# Tuning a nanobody against a bacterial TfoX domain protein

The target was a bacterial TfoX N-terminal domain-containing protein. Its binding site was a mostly helical surface that mixed charged, polar and hydrophobic side chains.

Target sequence: MSPASPTSEVPGRDDFLRLTEPLLTRPSVTRSTMMGLPCLRVDGAFFASFDTRTGRLLVKLPASTVQSMVADGTAEPFAPAGRTFREWAAIPASRLDDWTSLLTAALDHVAGQPTPPSRPRTRQPRPA

Starting nanobody sequence: EVQLLESGGGEVQPGGSLRLSCAASGFTISSYSISWYRQAPGKQREWVSVITSRGHTIYAESVKGRFTISRDNAKNTLYLQMSSLRAEDTAVYYCAKDEYIGKKTNRTYWGQGTLVTVKP

The two are predicted to dock like this:
């Protein structure tokens, strides 16, 4: 966020809201909150968010794809509190023309994943 | 004006291969993400693959390992190499490009489609 912005808006936030609105017409896509950030879920699983601190689109993609994009500078790793989330890529607003395509890919990636089996016999938090 | 023209569809036996082309005009194909979609009879259009502006390729789970998206920037043409084709790959295939005009407007351009039929 620019300290002098008269709107106090984070650059890229309106683009995220505009570009994700059409996805809400699909079954099981909803808006939610992830770690205080606006996000989207499909069938209850997160696939996209907007990082209001950095102005980055966050998308969940296969880990090998994220690694390739980070390696050539197309994306940045998403590593809140120093913990890297290997299936999450942070995409700068300078690549806005890629955002819709990446959102579509993320939706397919997460919607195509099988629902995990019933909860384990003992309840445990899972590491990230 | 942005135009996309798909070609290369046809009939093929299961396990066969086919290469689709999408000739683009009105924009430089390497400057944008360009996608393939498909629509089988009676089904919703589904995303198949994308090549990003930097050349990264991403695939739907249903085609991963069997389809390869690529582009030839000199010919301004997008390709989809399909192999190990199955009956469920029968569909009209479309290429698509998004455009963001002034950050307040977005539009998706679609081609007319090319039919792929996988016969038993």
């Amino acid at each position: 966020m620019s300290p002098a912005s008269p709107t106090s808006e984070v650059p890229g936030r309106d683009d995220f809201l505009r570009l994700t609105e059409p996805l809400l017409t699909r079954p099981s896509v909803t808006r939610s909150t992830m770690m205080g950030l606006p996000c989207l879920r499909v069938d209850g699983a997160f696939f996209a968010s907007f990082d209001t601190r950095t102005g980055r689109l966050l998308v969940k993609l296969p880990a090998s794809t994220v690694q390739s994009m980070v390696a050539d500078g197309t994306a940045e790793p998403f590593a809140p509190a120093g913990r890297t989330f290997r299936e999450w890529a942070a995409i700068p607003a300078s690549r806005l023309d890629d955002w819709t395509s990446l959102l579509t890919a993320a939706l397919d990636h997460v919607a195509g994943q099988p629902t995990p089996p019933s909860r384990p016999r003992t309840r445990q938090p899972r590491p990230a | 004006e942005v135009q996309l023209l798909e070609s290369g569809g046809g009939e093929v036996q299961p396990g066969g291969s086919l290469r689709l082309s999408c000739a683009a005009s009105g924009f430089t194909i390497s400057s944008y993400s360009i996608s393939w979609y498909r629509q089988a009879p009676g089904k919703q259009r589904e995303w198949v693959s994308v090549i990003t502006s930097r050349g990264h390729t991403i695939y739907a789970e249903s085609v991963k390992g069997r389809f390869t998206i690529s582009r030839d920037n000199a010919k301004n043409t997008l390709y989809l190499q399909m192999s190990s084709l199955r009956a469920e790959d029968t569909a009209v295939y479309y290429c698509a490009k998004d455009e963001y005009i002034g950050k307040k407007t977005n539009r998706t351009y679609w081609g007319q489609g090319t039919l792929v039929t996988v016969k038993p």

All structures and binding effects here came from computation rather than measurement. Residues are numbered sequentially along each chain, not by an antibody scheme. Every mutation was made in the binder, and each design was built from and compared with the best so far, called the working design.

## 1. Lys103Phe

Lys103, in the binder's CDR3 loop, hydrogen-bonded through its backbone to target Arg18. With Lys103Phe introduced, predicted binding was much looser. No reliable pose emerged. Phenylalanine has the same backbone groups, so its ring may have disturbed the loop shape that presented them.

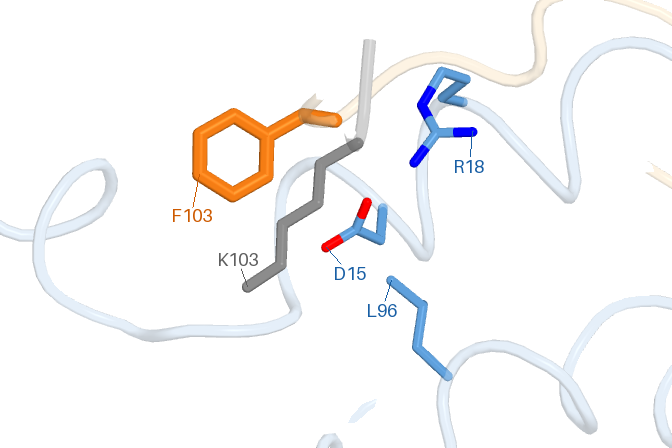
Lys103Phe beside target Asp15, Arg18 and Leu96, with the old side chain gray, the new one orange and target residues blue. Throughout, dashed lines are the polar contacts of just the one model drawn; the description keeps to bonds found in a majority of the models.

## 2. Lys104Asp

Lys104, next along CDR3, only grazed target Arg18. Introducing Lys104Asp decreased the predicted affinity, and the binder's placement became uncertain. Although aspartate can pair with arginine, the site also held several acidic residues, which may have disfavored the charge reversal.

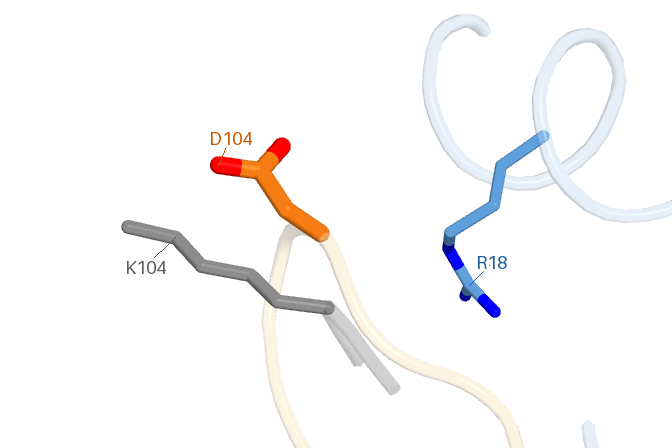
Lys104Asp beside target Arg18.

## 3. Arg54Asn + Asp98Tyr

Arg54 in CDR2 hydrogen-bonded to the backbone of target Asp72 and lay against target Thr74 and Arg95. The binder's Asp98, in CDR3, touched target Thr100. For the Arg54Asn + Asp98Tyr variant, computed affinity declined sharply. There was no dependable structure to inspect, and the loss could not be assigned to either mutation.

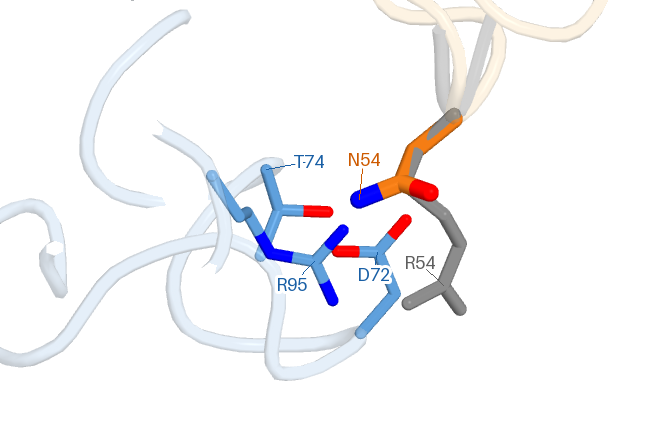
Arg54Asn laid onto the earlier design's pose, with target Asp72, Thr74 and Arg95.

## 4. Asn106Tyr

Asn106 in CDR3 formed a hydrogen bond with target Arg18. Once Asn106Tyr was introduced, modelled binding became far looser. The new contacts could not be established, but a bulky ring plausibly failed to fit where the small amide had sat.

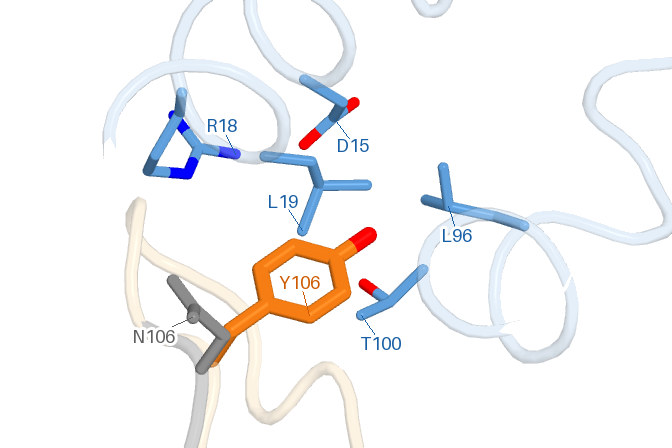
Asn106Tyr with target Asp15, Arg18, Leu19, Leu96 and Thr100.

## 5. Ser35Thr + Val50Asn

Ser35 in CDR1 and Val50 in CDR2 both brushed target Ser101. Introducing Ser35Thr + Val50Asn greatly decreased the predicted affinity and left the complex poorly defined. Added bulk at 35, added polarity at 50, or both could have spoiled a close fit.

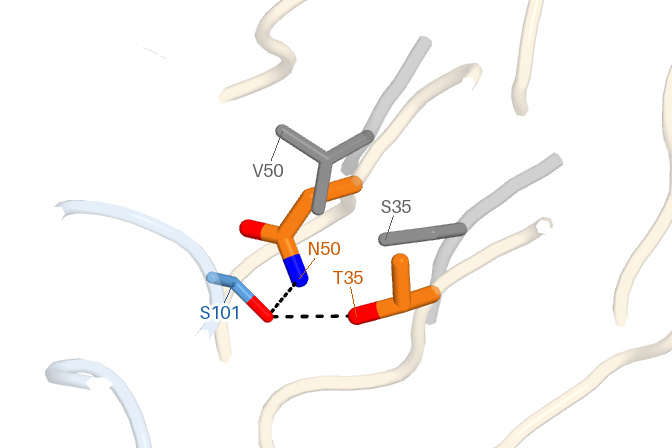
Ser35Thr + Val50Asn around target Ser101.

## 6. His56Val

His56 in CDR2 nestled among target Ser68, Met69, Asp72 and Thr74, hydrogen-bonding to the aspartate. For the His56Val variant, predicted affinity declined. Its pose was unreliable, but valine's short, nonpolar side chain cannot make that bond and probably covered less of the patch.

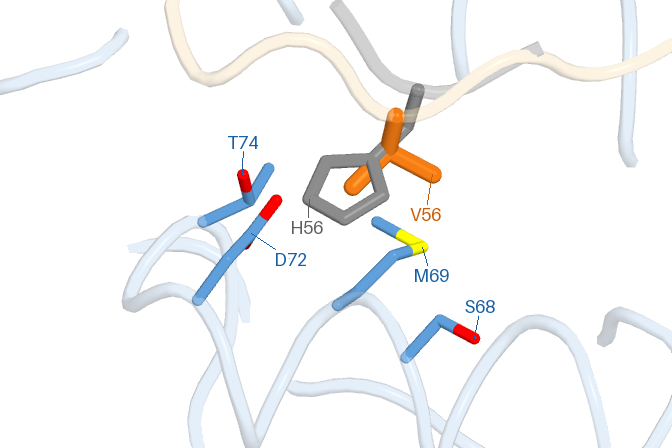
His56Val with target Ser68, Met69, Asp72 and Thr74.

## 7. Arg54Gly

The working design was still the starting sequence, whose Arg54 contacted target Asp72 and Thr74 while sitting close to positively charged target Arg95. With Arg54Gly introduced, predicted binding was tighter, and this became the working design.

Glycine made no lasting contact with the target. Relief of repulsion between the arginines probably outweighed the lost hydrogen bond and packing, though extra backbone freedom could also have helped. A residue can look well connected and still cost more than it contributes.

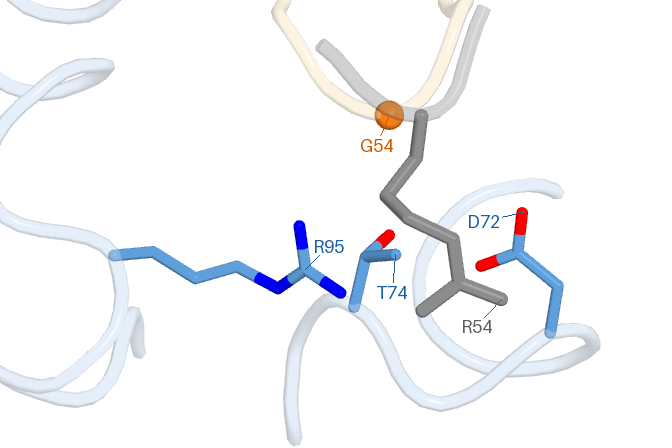
Arg54Gly with target Asp72, Thr74 and Arg95.

## 8. His56Tyr + Tyr100Trp

His56 still touched target Ser68 and Met69 and bonded to target Asp72, while Tyr100 in CDR3 rested on target Leu96. Introducing His56Tyr + Tyr100Trp decreased the computed affinity by a wide margin. The binder could not be placed with confidence. Either larger ring may have crowded the interface, but their effects were not separated.

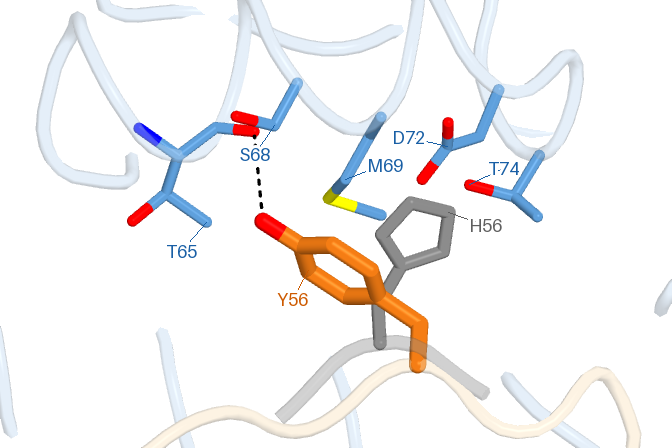
His56Tyr with target Thr65, Ser68, Met69, Asp72 and Thr74.

## 9. Gly102Phe + Thr105Ser

Gly102 and Thr105, both in CDR3, made only glancing contact with target Arg18. For the Gly102Phe + Thr105Ser variant, predicted affinity improved, and both mutations entered the working design.

Phe102 found no stable partner, and Ser105 remained at the fringe of target Arg18. Binder Asn106, however, switched its hydrogen bond from target Arg18 to target Thr100. This suggested an indirect effect on loop shape, with neither mutation individually creditable.

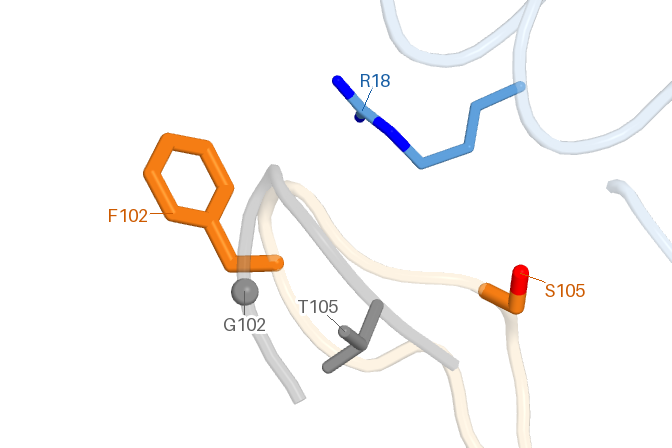
Gly102Phe + Thr105Ser near target Arg18.

## 10. Lys103Tyr

In this working design, Lys103 only skimmed target Arg18. When Lys103Tyr was introduced, modelled binding was far looser, with no trustworthy pose. Both aromatic replacements here had fared badly, suggesting that lysine's charge or flexibility mattered more than its light contact implied.

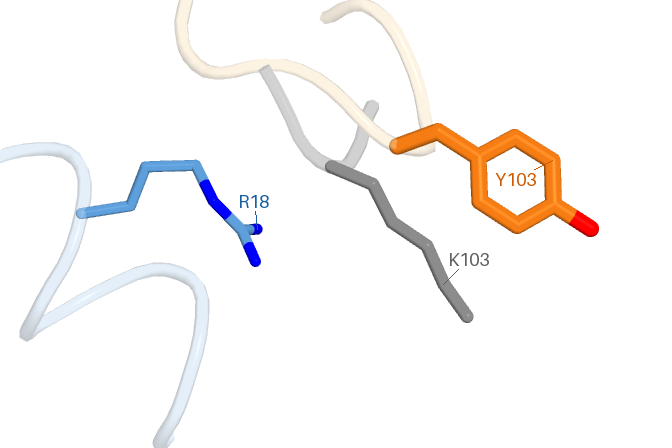
Lys103Tyr beside target Arg18.

## 11. Val50Gln

Val50 lay just within reach of target Ser101. Introducing Val50Gln greatly decreased the predicted affinity. The binding geometry was unresolved, but a longer, polar side chain may have been hard to bury here. That reading also fitted design 5, which included an amide at this position.

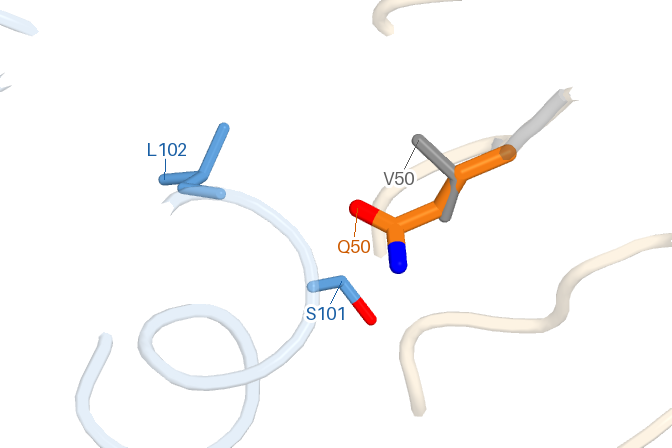
Val50Gln laid onto the earlier design's pose, with target Ser101 and Leu102.

## 12. Tyr100Gln

Binder Tyr100 now hydrogen-bonded to target Asp15 and Arg18 and leaned against target Asp15, Leu19 and Leu96. For the Tyr100Gln variant, computed affinity improved, making it the working design.

Glutamine kept the bond to target Arg18 and the contact with target Leu96, and added a backbone hydrogen bond to target Asp97. Binder Asn106 lost its bond to target Thr100. A slimmer side chain may have let CDR3 settle more comfortably.

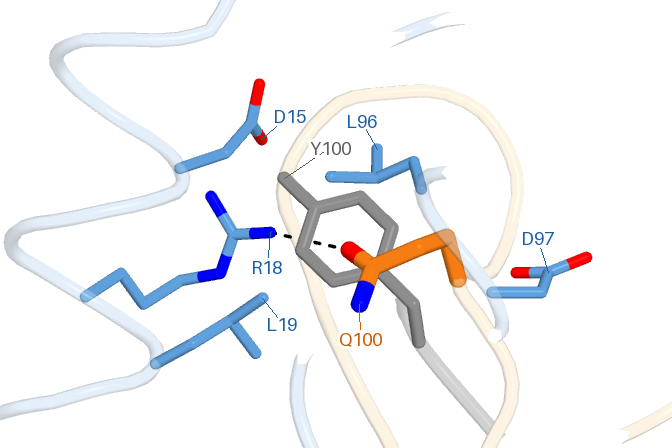
Tyr100Gln with target Asp15, Arg18, Leu19, Leu96 and Asp97.

## 13. Lys104Leu

Lys104 still had only marginal contact with target Arg18. With Lys104Leu introduced, predicted binding was looser. Leucine made no persistent contact, so direct interactions explained little. Like aspartate earlier, it removed a positive charge that may have complemented the acidic site from a distance.

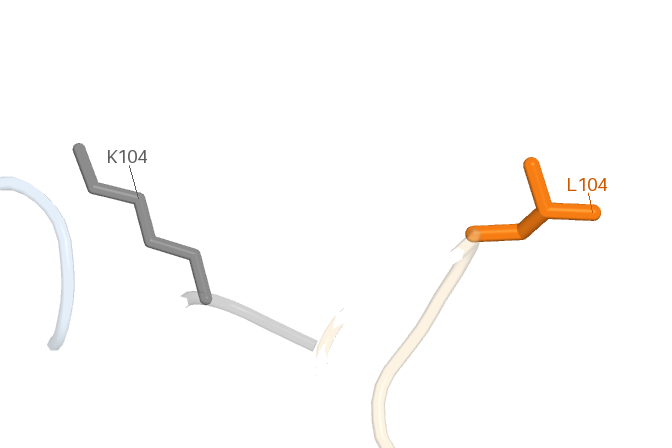
Lys104Leu with the old binder laid onto the new pose and no target residue close enough to draw.

## 14. Ser35Gly + Lys104Val

Ser35 lightly touched target Ser101, as Lys104 did target Arg18. Introducing Ser35Gly + Lys104Val decreased the modelled affinity steeply, leaving no credible pose. Losing the lysine probably hurt again, and glycine may have removed local support, but their shares remained unknown.

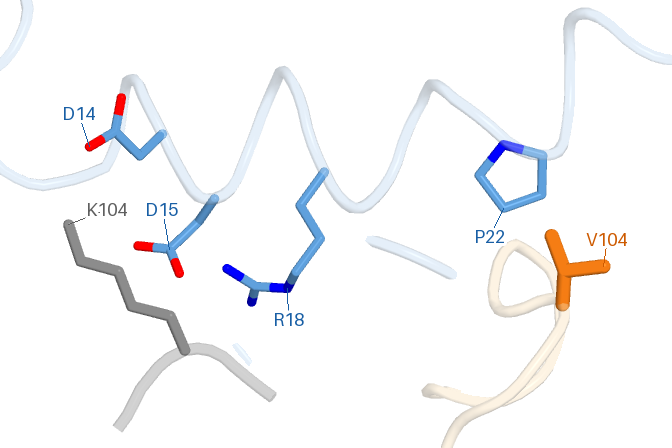
Lys104Val laid onto the earlier design's pose, with target Asp14, Asp15, Arg18 and Pro22.

## 15. Tyr59Met + Phe102Gly

Tyr59 in CDR2 scarcely reached target Asp108, and Phe102 had no regular partner on the target. For the Tyr59Met + Phe102Gly variant, predicted affinity improved, and it became the working design.

Met59 stayed just as peripheral, and the restored Gly102 held no lasting contact, so the contacts did not explain the gain. The phenylalanine from design 9 was evidently dispensable in this combination.

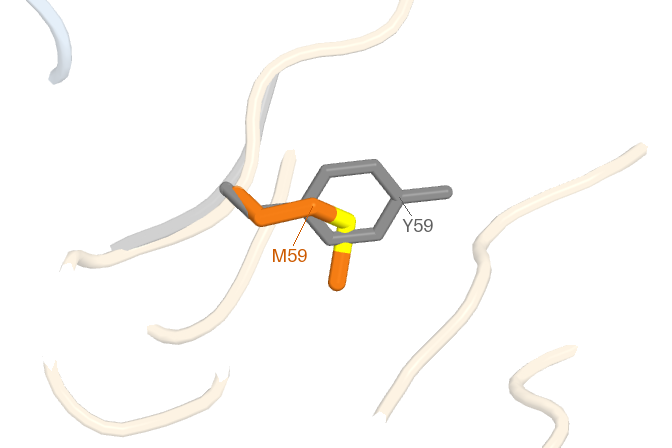
Tyr59Met, with no target residue close enough to draw.

## 16. Ser35Thr

Ser35, still grazing target Ser101, was now mutated alone. With Ser35Thr introduced, computed binding was much looser.

Threonine gained a hydrogen bond to target Ser101. Meanwhile, binder Ser53 lost its backbone hydrogen bond to target Asp98 and gained a bond to target Arg95. The extra methyl group may have nudged CDR2 out of position, at a cost the new bonds did not repay.

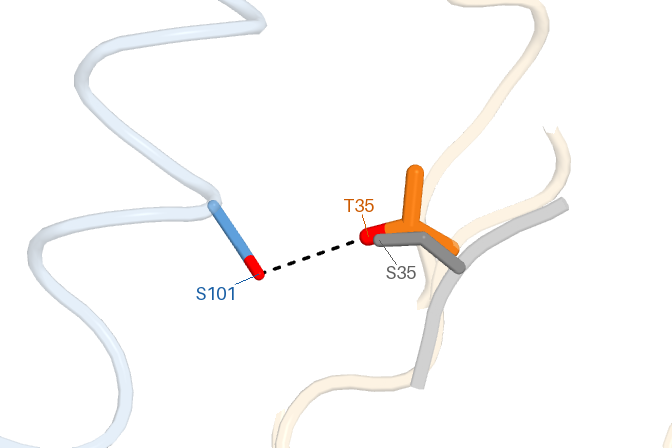
Ser35Thr beside target Ser101.

## 17. Gln100Leu

Binder Gln100 hydrogen-bonded to target Arg18, touched target Leu96 and made a backbone bond to target Asp97. Introducing Gln100Leu left the predicted affinity about unchanged, and the working design kept glutamine. Leucine gave up those bonds and lay against target Leu19 and Leu96, so hydrophobic packing apparently compensated for the lost polar interactions.

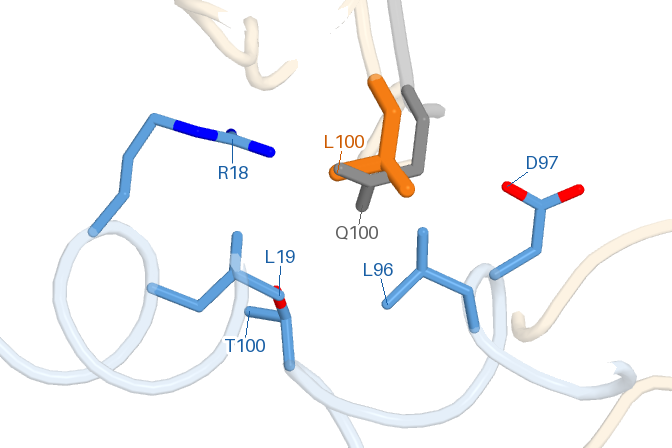
Gln100Leu with target Arg18, Leu19, Leu96, Asp97 and Thr100.

## 18. Asn106Leu

In the working design, Asn106 again hydrogen-bonded to target Arg18 and also touched target Leu19. For the Asn106Leu variant, predicted affinity declined sharply.

Leucine contacted target Leu19 and Thr100 but lost the hydrogen bond. Farther away, binder Val50 lost its packing against target Ser101, binder Ser53 traded its backbone bond to target Asp98 for a bond to target Arg95, and binder Glu61 met target Gly112. These scattered changes suggested that the whole binder had shifted.

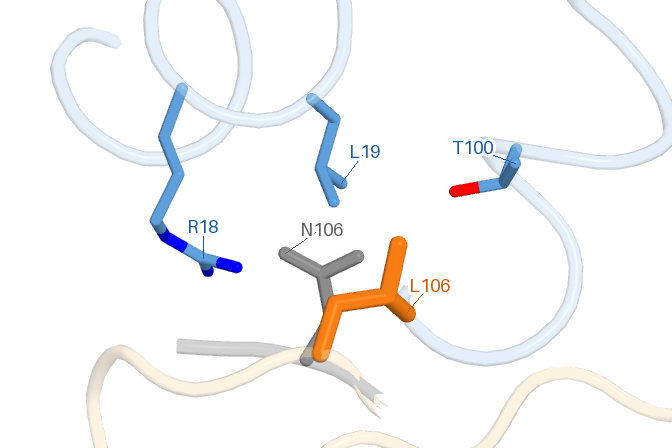
Asn106Leu with target Arg18, Leu19 and Thr100.

## The final design

The best overall was design 15, carrying Arg54Gly + Tyr59Met + Tyr100Gln + Thr105Ser. Its predicted binding was far better than the start's, and its interface was modelled with confidence.

Final sequence: EVQLLESGGGEVQPGGSLRLSCAASGFTISSYSISWYRQAPGKQREWVSVITSGGHTIMAESVKGRFTISRDNAKNTLYLQMSSLRAEDTAVYYCAKDEQIGKKSNRTYWGQGTLVTVKP

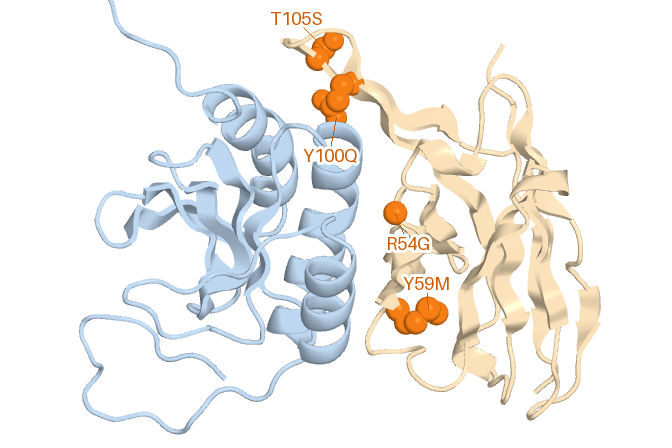
The final complex, with the target pale blue, the binder pale orange and side chains that differ from the start as orange spheres.

## What this target wants from a binder

Much of the modelled interface rested on positions that were never varied. Binder Trp47 covered target Thr104, Ala105 and Asp108, binder Ile58 met target Leu61, Thr65 and Ala105, and binder Tyr32 lay against target Asp97. Binder Ser33 and Ser53 hydrogen-bonded to target Asp98, and the backbone of binder Glu61 to target Asp108.

Among the binder positions tested, the predictions favored histidine at 56, bonding to target Ser68, Asp72 and Thr74, and a small amide at 106 near target Arg18. At 100, glutamine improved on tyrosine, and leucine served about equally well. They also favored keeping small Ser35 and compact, nonpolar Val50 opposite target Ser101, along with lysines at 103 and 104.

The predictions argued against arginine at 54 beside target Arg95, where glycine did better, and against aromatic rings at 103 or 106. Even light contacts deserved caution, since every design that altered binder position 35, 50 or 104 was predicted to bind less well.